Researcher: The target is a bacterial chorismate dehydratase: MAEWIERPVIAASTYLNSAPLCYSFLHGSLREAVLFLPHAAPSTCAELLRDGQVDAALIPAIEYQRIAGVVIVPDVAVVSRHEVQSVFLASREPIERVRRVALDISSRTGAALTRIFFEHFMGRRVQYVPWPPDVDAMLSVADAALLIGDPALLVRYSRRDLRIYDYARLWREYTGKPLVFAFWAVREDRQKLGQRVDFQWAKVEGLRSRERIIARYAETLRLPPEFLRQYLEESVTYDLDEEGISSLMLFYDLAHRVGVVSDVRPLRFLSKPT

The starting design is a 75-residue minibinder: MSEDVEFVKEMIEELIEMGFDVEFILKQIVEYRKILQPTPEEQEEFFEEALEYFRERLDEEDREELEELVEEVRR

This is the structural model for those sequences.
């Protein structure tokens, strides 16, 4: 009777970087356990969560500090240790000569990182302009373009004429830490419903299904399966461990210092059912 | 595939019951056709069947809104 009354409603971006975390809900064993709302824009998933329209969402890491009353699903995140390949600044100029940056309008964590890199680590003022993700249009109005997600992968694959400043590489060079891009957040007033969603199993099943994911995305993105395989095997991982938590705390501290967020609340996690 | 279309029909009914508007539900149909169907021909068959199901559950005003939005999607 209770299982017929309400299913958890969850939202996530379907970019390739998120695909292993979403596979179980779309194609796998958890397909009927939730109402899954796919969306290309990570910013929209955060807005749905903020407005109470979903019980949980895969949100950009920065949005945790902008959405009150949510808790983090433990052990699961989108993380990169070296190069992420799908979050970067593209430029024709050396980064030292960049004075204006076009920001992918859908990017929240990437926009925050851009400000941290220029204003905190480089000690420089630059201008920012939101723009749709079209690298040539962005470079016509700015010296550099922040690209994220599948549009970024397409540019990374096809454009050898651009300087690429990979954000996971930069973060590691400045901090020595892996970069955490996104994680599942659950509304605090919906914790019991969120606890019914097996996000850890979704990760396990999704990682076991990489070849099926590669086949689907190779078709839709028109990219070689080998490029996508290397990306999923080498550029992203999905475990939120102590090093990732340390990195998140540093990221939020730096975001506060540059004025991206006005407050920093402590990390709170979804508790295990008792 | 027939199982995929039945899943999306169930989703449409749930989203209507939850009070999501026509534009939002159409966006979900569009996203699911890309996710679940590999070829443009299969995507179009899926889309048409899902749209017909959605139309049957709308009043006249909402159907008119849906058709305007569908033209924008196909542009």
């Amino acid at each position: 009777m209770a299982e017929w009354i309400e299913r958890p409603v969850i939202a996530a971006s379907t970019y390739l970087n998120s695909a292993p975390l979403c596979y179980s809900f779309l194609h796998g064993s958890l397909r009927e356990a939730v109402l899954f709302l796919p969306h290309a824009a990570p910013s929209t998933c955060a807005e749905l969560l903020r407005d109470g329209q979903v019980d949980a969402a895969l949100i950009p890491a920065i949005e945790y500090q902008r959405i009150a009353g949510v808790v983090i699903v433990p052990d699961v995140a989108v993380v990169s240790r070296h190069e992420v390949q799908s979050v970067f600044l593209a430029s024709r100029e050396p980064i030292e000569r960049v004075r204006r940056v076009a920001l992918d309008i859908s990017s929240r964590t990437g926009a925050a990182l851009t400000r941290i890199f220029f204003e905190h680590f480089m000690g420089r003022r630059v201008q920012y302009v939101p723009w749709p993700p079209d690298v040539d249009a962005m470079l016509s109005v700015a010296d550099a373009a922040l690209l994220i997600g599948d549009p970024a992968l397409l540019v990374r694959y096809s454009r050898r004429d651009l300087r690429i400043y990979d954000y996971a590489r930069l973060w590691r060079e400045y901090t020595g830490k892996p970069l955490v891009f996104a994680f599942w957040a659950v509304r605090e007033d919906r914790q019991k419903l969120g606890q019914r969603v097996d996000f850890q199993w979704a990760k396990v099943e999704g990682l076991r299904s990489r070849e099926r994911i590669i086949a689907r995305y190779a078709e839709t993105l028109r990219l070689p399966p080998e490029f996508l395989r290397q990306y999923l095997e080498e550029s992203v991982t999905y475990d939120l461990d102590e090093e990732g938590i340390s990195s998140l705390m540093l990221f939020y501290d730096l975001a506060h210092r540059v004025g991206v967020v006005s407050d920093v609340r402590p990390l709170r996690f979804l508790s295990k059912p008792t | 595939m027939s199982e995929d279309v039945e899943f999306v029909k169930e989703m449409i009914e749930e989203l209507i019951e939850m009070g999501f508007d026509v534009e939002f539900i159409l966006k979900q149909i569009v996203e699911y056709r890309k996710i679940l169907q590999p070829t443009p021909e299969e995507q179009e068959e899926f889309f048409e069947e899902a749209l017909e199901y959605f139309r049957e559950r709308l009043d006249e005003e909402d159907r008119e809104e849906l058709e305007e939005l569908v033209e924008e999607v196909r542009r």

Modeller: Every structure and change in binding discussed here is computed, not measured in the lab.

Researcher: What does E31S do to the binder?

Modeller: It is predicted to impair binding severely. Binder E31, on helix 2, rests against target P38, whereas the serine mutant cannot be placed reliably on the target. Serine may be too short to cover the proline ring, though that is only an inference. The starting design remains the incumbent.

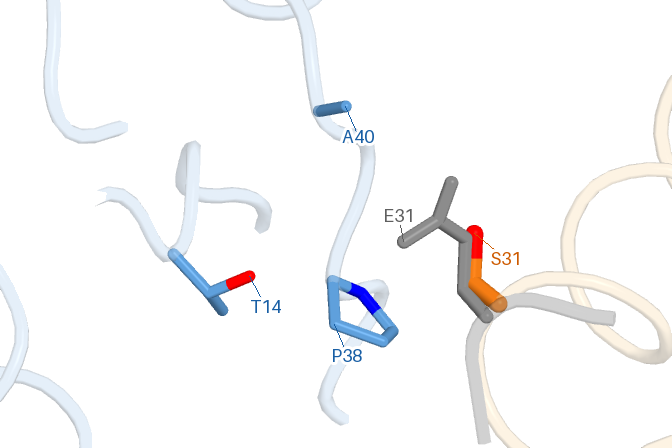
E31S near target T14, P38 and A40, with the old side chain gray, the new one orange and target residues blue. In every panel, a dashed line is a polar contact in that particular model; the discussion ignores those that don't recur across predictions.

Researcher: And L15H?

Modeller: Computed binding goes down sharply, so the leucine stays. Binder L15, on helix 1, makes a hydrophobic contact with L37 on a target strand. With histidine, the docking becomes uncertain. A polar ring is probably a poor partner for that nonpolar surface.

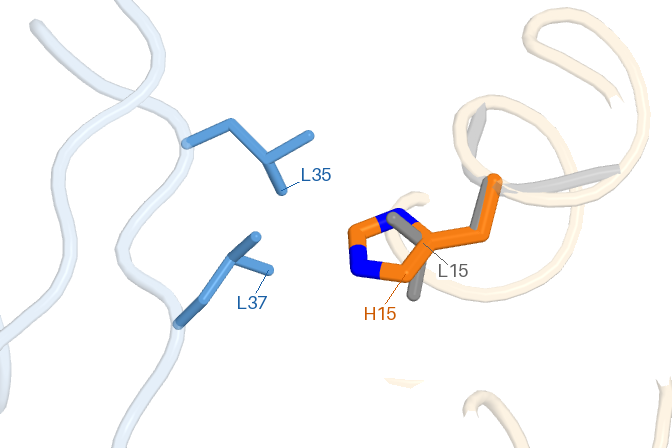
L15H laid onto the earlier design's pose, with target L35 and L37.

Researcher: How does D4Y fare?

Modeller: It ranks far lower and is dropped. Binder D4, near the start of helix 1, forms a salt bridge with target R31. Tyrosine has no charge to offer the arginine, which may be why the mutant has no dependable binding mode.

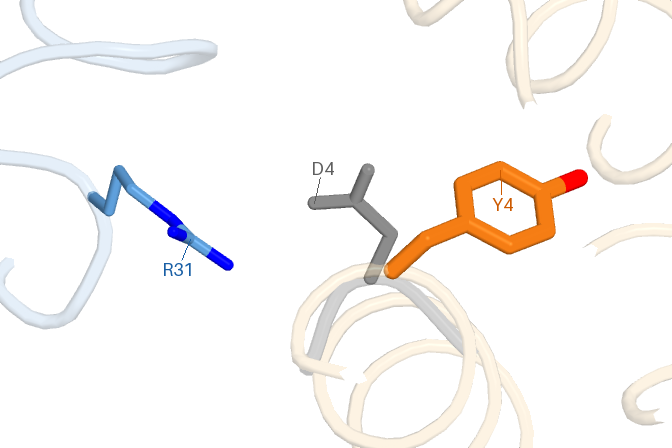
D4Y beside target R31.

Researcher: What about Q28Y?

Modeller: That is expected to be a much weaker binder. The binder's glutamine, on helix 2, lies against target L37 and hydrogen-bonds to the backbone of target P38. The tyrosine mutant finds no convincing placement, perhaps because a large, rigid ring cannot fit where the flexible amide does. Q28 stays.

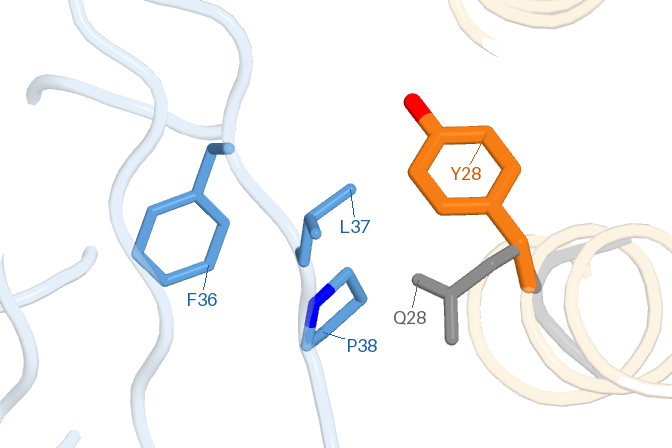
Q28Y with target F36, L37 and P38.

Researcher: What happens with F20Q+L36Y?

Modeller: The pair is far less likely to bind, by the model, and neither is kept. Both sit in binder loops: F20 leans on target Q53, while L36 only grazes target L26, H27 and R31. The mutant's position on the target is unresolved. Losing one aromatic ring or adding the other could be responsible.

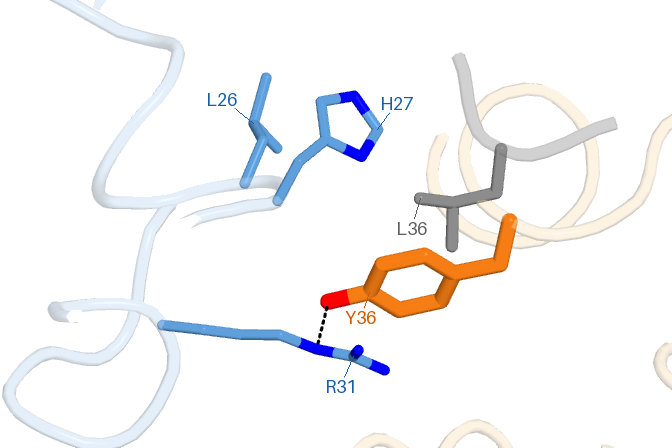
L36Y with target L26, H27 and R31.

Researcher: And E14D+P38R?

Modeller: Computed binding goes down, so the incumbent stands. On binder helix 1, E14 forms a salt bridge with target R7 and touches target L35. The shorter aspartate keeps the bridge but loses the leucine. The binder's loop residue P38 only brushes target E219, and arginine turns that into a salt bridge. The added charge pair is not enough to make the combination favorable.

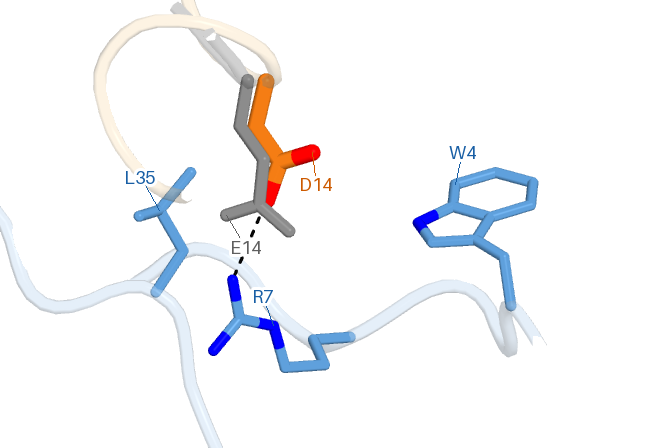
E14D with target W4, R7 and L35.

Researcher: Where does Y32W+I35M rank?

Modeller: About level with the incumbent, which stays. Both positions are on binder helix 2. Like the tyrosine, W32 touches target P38 and hydrogen-bonds to the backbone of target F36, but it loses target L26. M35 keeps the isoleucine's contacts with target L26 and P38 and adds T14, while giving up a backbone hydrogen bond to target R216. Elsewhere, binder L15 leaves target L37, and binder Q28 loses its hydrogen bond. Gains and losses may roughly cancel.

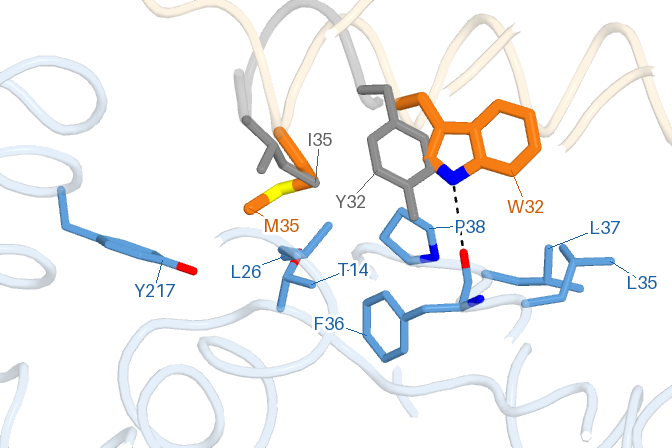
Y32W+I35M with target residues including T14, L26, F36 and P38.

Researcher: What comes of F7Y+E10R?

Modeller: It is predicted to improve binding and becomes the incumbent. On binder helix 1, Y7 lies against target R31, as the phenylalanine does. Position 10 changes partners: glutamate pairs with target R7, whereas arginine pairs with target E32, despite sitting near the positive charge of R7. The new salt bridge or the tyrosine's hydroxyl might help, but their effects cannot be separated.

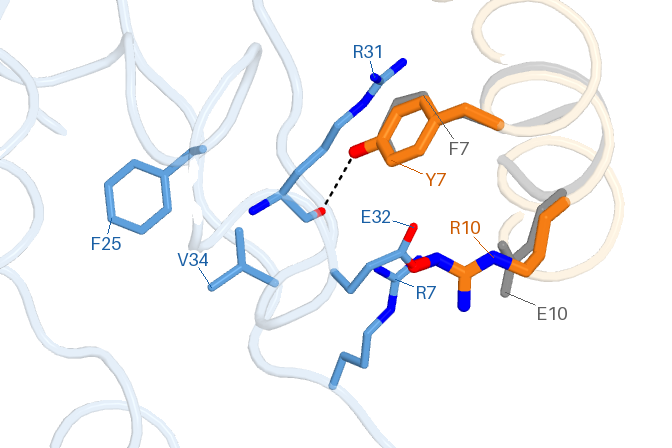
F7Y+E10R with target residues including R7, R31 and E32.

Researcher: What does Q28Y do in this background?

Modeller: It again ranks far lower and is discarded. Here binder Q28 touches target L37 without the backbone hydrogen bond, yet tyrosine still leaves the docking uncertain. That suggests a problem with the ring's bulk or shape, beyond the loss of a hydrogen bond.

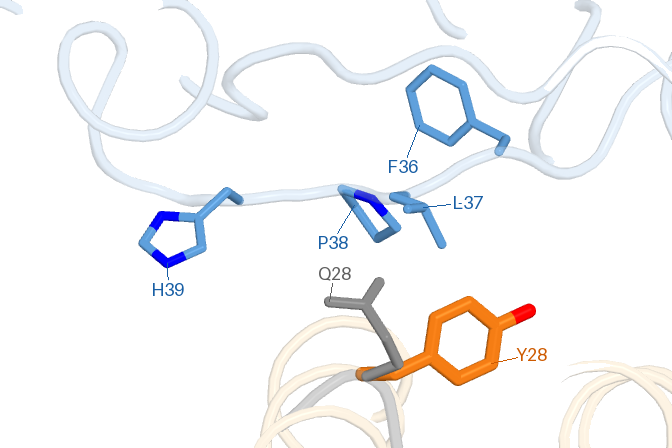
Q28Y with target F36, L37, P38 and H39.

Researcher: How about L15A+F20H?

Modeller: Computed binding drops steeply, and the incumbent is unchanged. Binder L15 now covers target L35 and L37, and binder F20 meets target Q53. The mutant has no reliable placement. Alanine removes most of the leucine's nonpolar surface, which fits the L15H result, but F20H could also contribute.

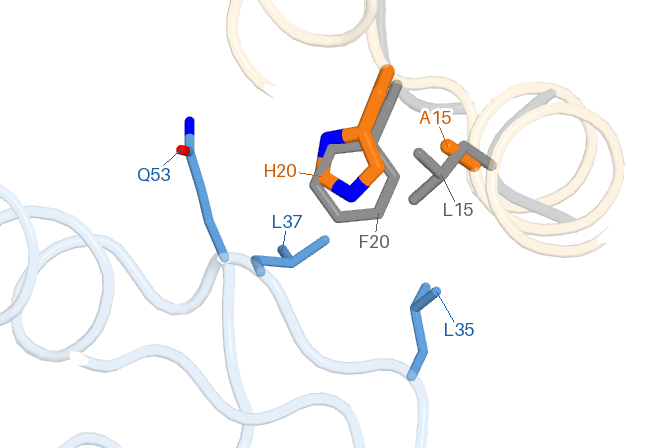
L15A+F20H with target L35, L37 and Q53.

Researcher: And L36R?

Modeller: The model makes it much less likely to bind, so the leucine is retained. Binder L36 has only glancing contact with target L26, H27 and R31, yet with arginine no trustworthy complex emerges. Repulsion from target R31 is possible, but such light contacts do not really explain so large an effect.

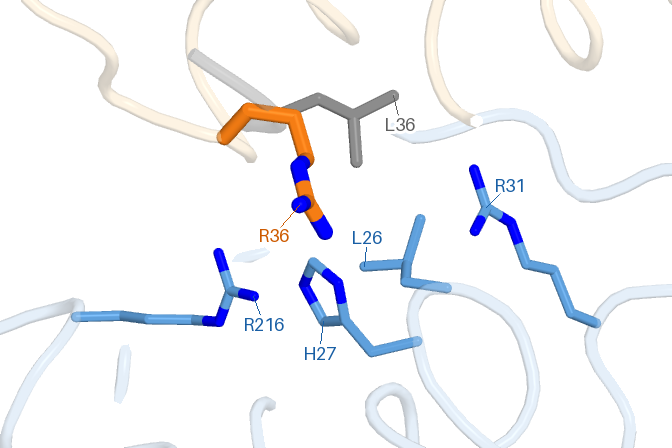
L36R laid onto the earlier design's pose, with target L26, H27, R31 and R216.

Researcher: What is the effect of Q37M?

Modeller: The mutant is expected to be a stronger binder and takes over as the incumbent. Binder Q37, in the loop after helix 2, has no persistent contact with the target, and methionine merely skims target R216. The contacts do not account for the gain.

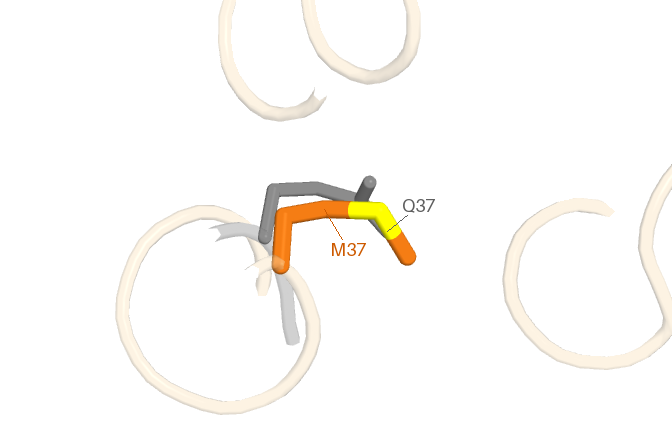
Q37M, with no target residue close enough to be drawn.

Researcher: What about R10Y?

Modeller: Computed binding goes up, making this the new incumbent. Binder R10's salt bridge with target E32 gives way to a hydrogen bond from Y10 to target R7, and the binder shifts. Its D4 switches from target R31 to R216, while its Y7 gains contact with target L26 and a hydrogen bond to the backbone of target F36. Binder M11 leaves target L35, and binder F20 leaves target Q53. A neutral hydrogen-bonding ring plausibly suits the neighborhood of target R7 better than another positive charge, though the gain may come from the whole rearrangement.

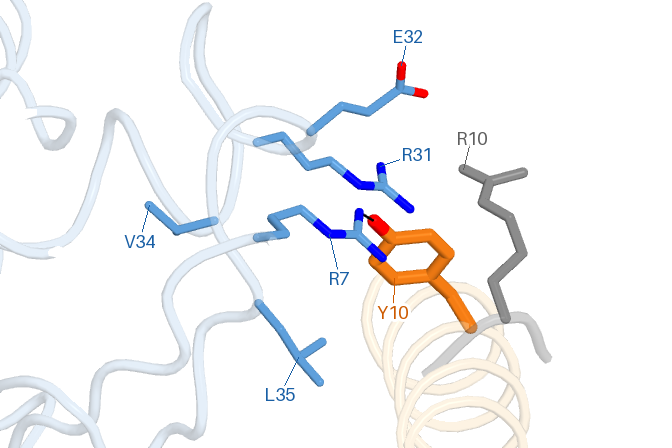
R10Y with target R7, R31, E32, V34 and L35.

Researcher: What does E14D do on its own?

Modeller: It is predicted to impair binding greatly, so glutamate stays. As before, aspartate keeps the salt bridge with target R7 but loses target L35. The binder also shifts: its D4 returns from target R216 to R31, its Y7 leaves target L26, and its Y10 loses the hydrogen bond to target R7. Binder F20 and E31 regain target Q53 and P38, respectively, without making up the difference. Glutamate's extra methylene seems to let it serve both the charged and the nonpolar partner.

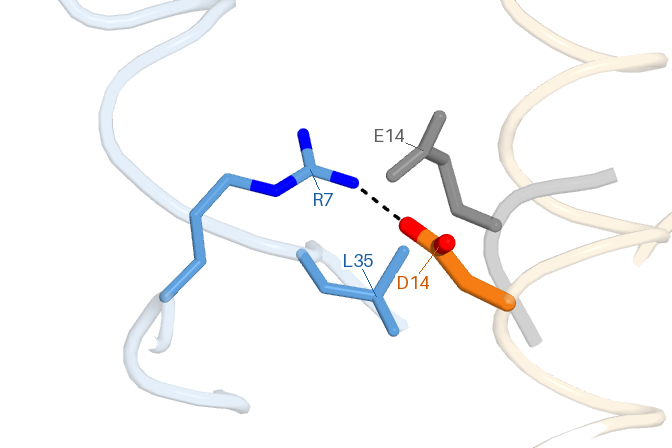
E14D with target R7 and L35.

Researcher: And M18Q?

Modeller: It ranks far below the incumbent and is not adopted. Binder M18, on helix 1, nestles against target R7, V9 and L35, while the glutamine mutant cannot be docked with any certainty. The side chains are similar in length, so the likely difficulty is a polar amide on a largely hydrophobic patch.

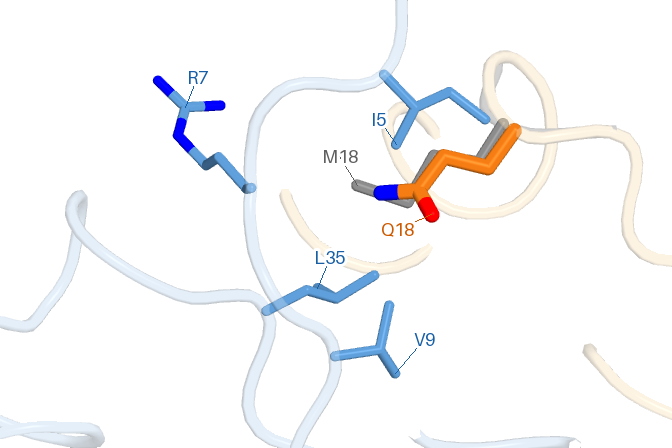
M18Q with target I5, R7, V9 and L35.

Researcher: Which design is best overall?

Modeller: The one carrying F7Y+E10Y+Q37M relative to the start. It ranks far higher than the starting design, and its interface is predicted with confidence. In that complex, binder M37 rests against target T220.

Its sequence is: MSEDVEYVKYMIEELIEMGFDVEFILKQIVEYRKILMPTPEEQEEFFEEALEYFRERLDEEDREELEELVEEVRR

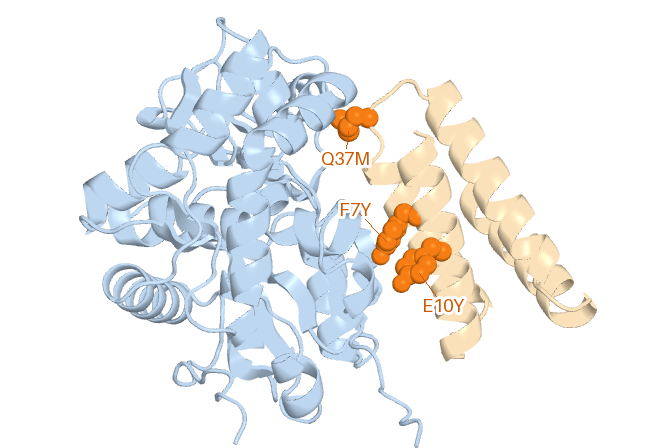
The whole final complex, with the target pale blue, the binder pale orange and side chains that differ from the start as orange spheres.

Researcher: So what does this target want from a binder?

Modeller: The predictions favor hydrophobic cover for the target's strand residues V9, L35 and L37, supplied by binder M11, L15, M18 and F24. Binder Y32 and I35 extend that cover to target P38. Of these positions, 15 and 18 have the most direct support, since a polar replacement at either sharply lowers computed binding.

Around this core, they favor a full-length glutamate at binder position 14 and a tyrosine at 10, both engaging target R7. They also favor an acidic side chain at 4 to pair with a target arginine. Tyrosine at 7 meets target L26, R31 and the F36 backbone, although its benefit is never isolated. Binder Q28 and E31, both contacting target H39 in the final complex, are best kept, and methionine is preferred to glutamine at 37 for unclear reasons.

The predictions argue against shortening binder residues 14 or 31, putting tyrosine at 4 or 28, and putting arginine at 36. Changes at 20 are only seen in pairs, so they warrant caution rather than a rule. Keeping or adding a salt bridge is no guarantee of better predicted binding, especially when nonpolar contact is lost along the way.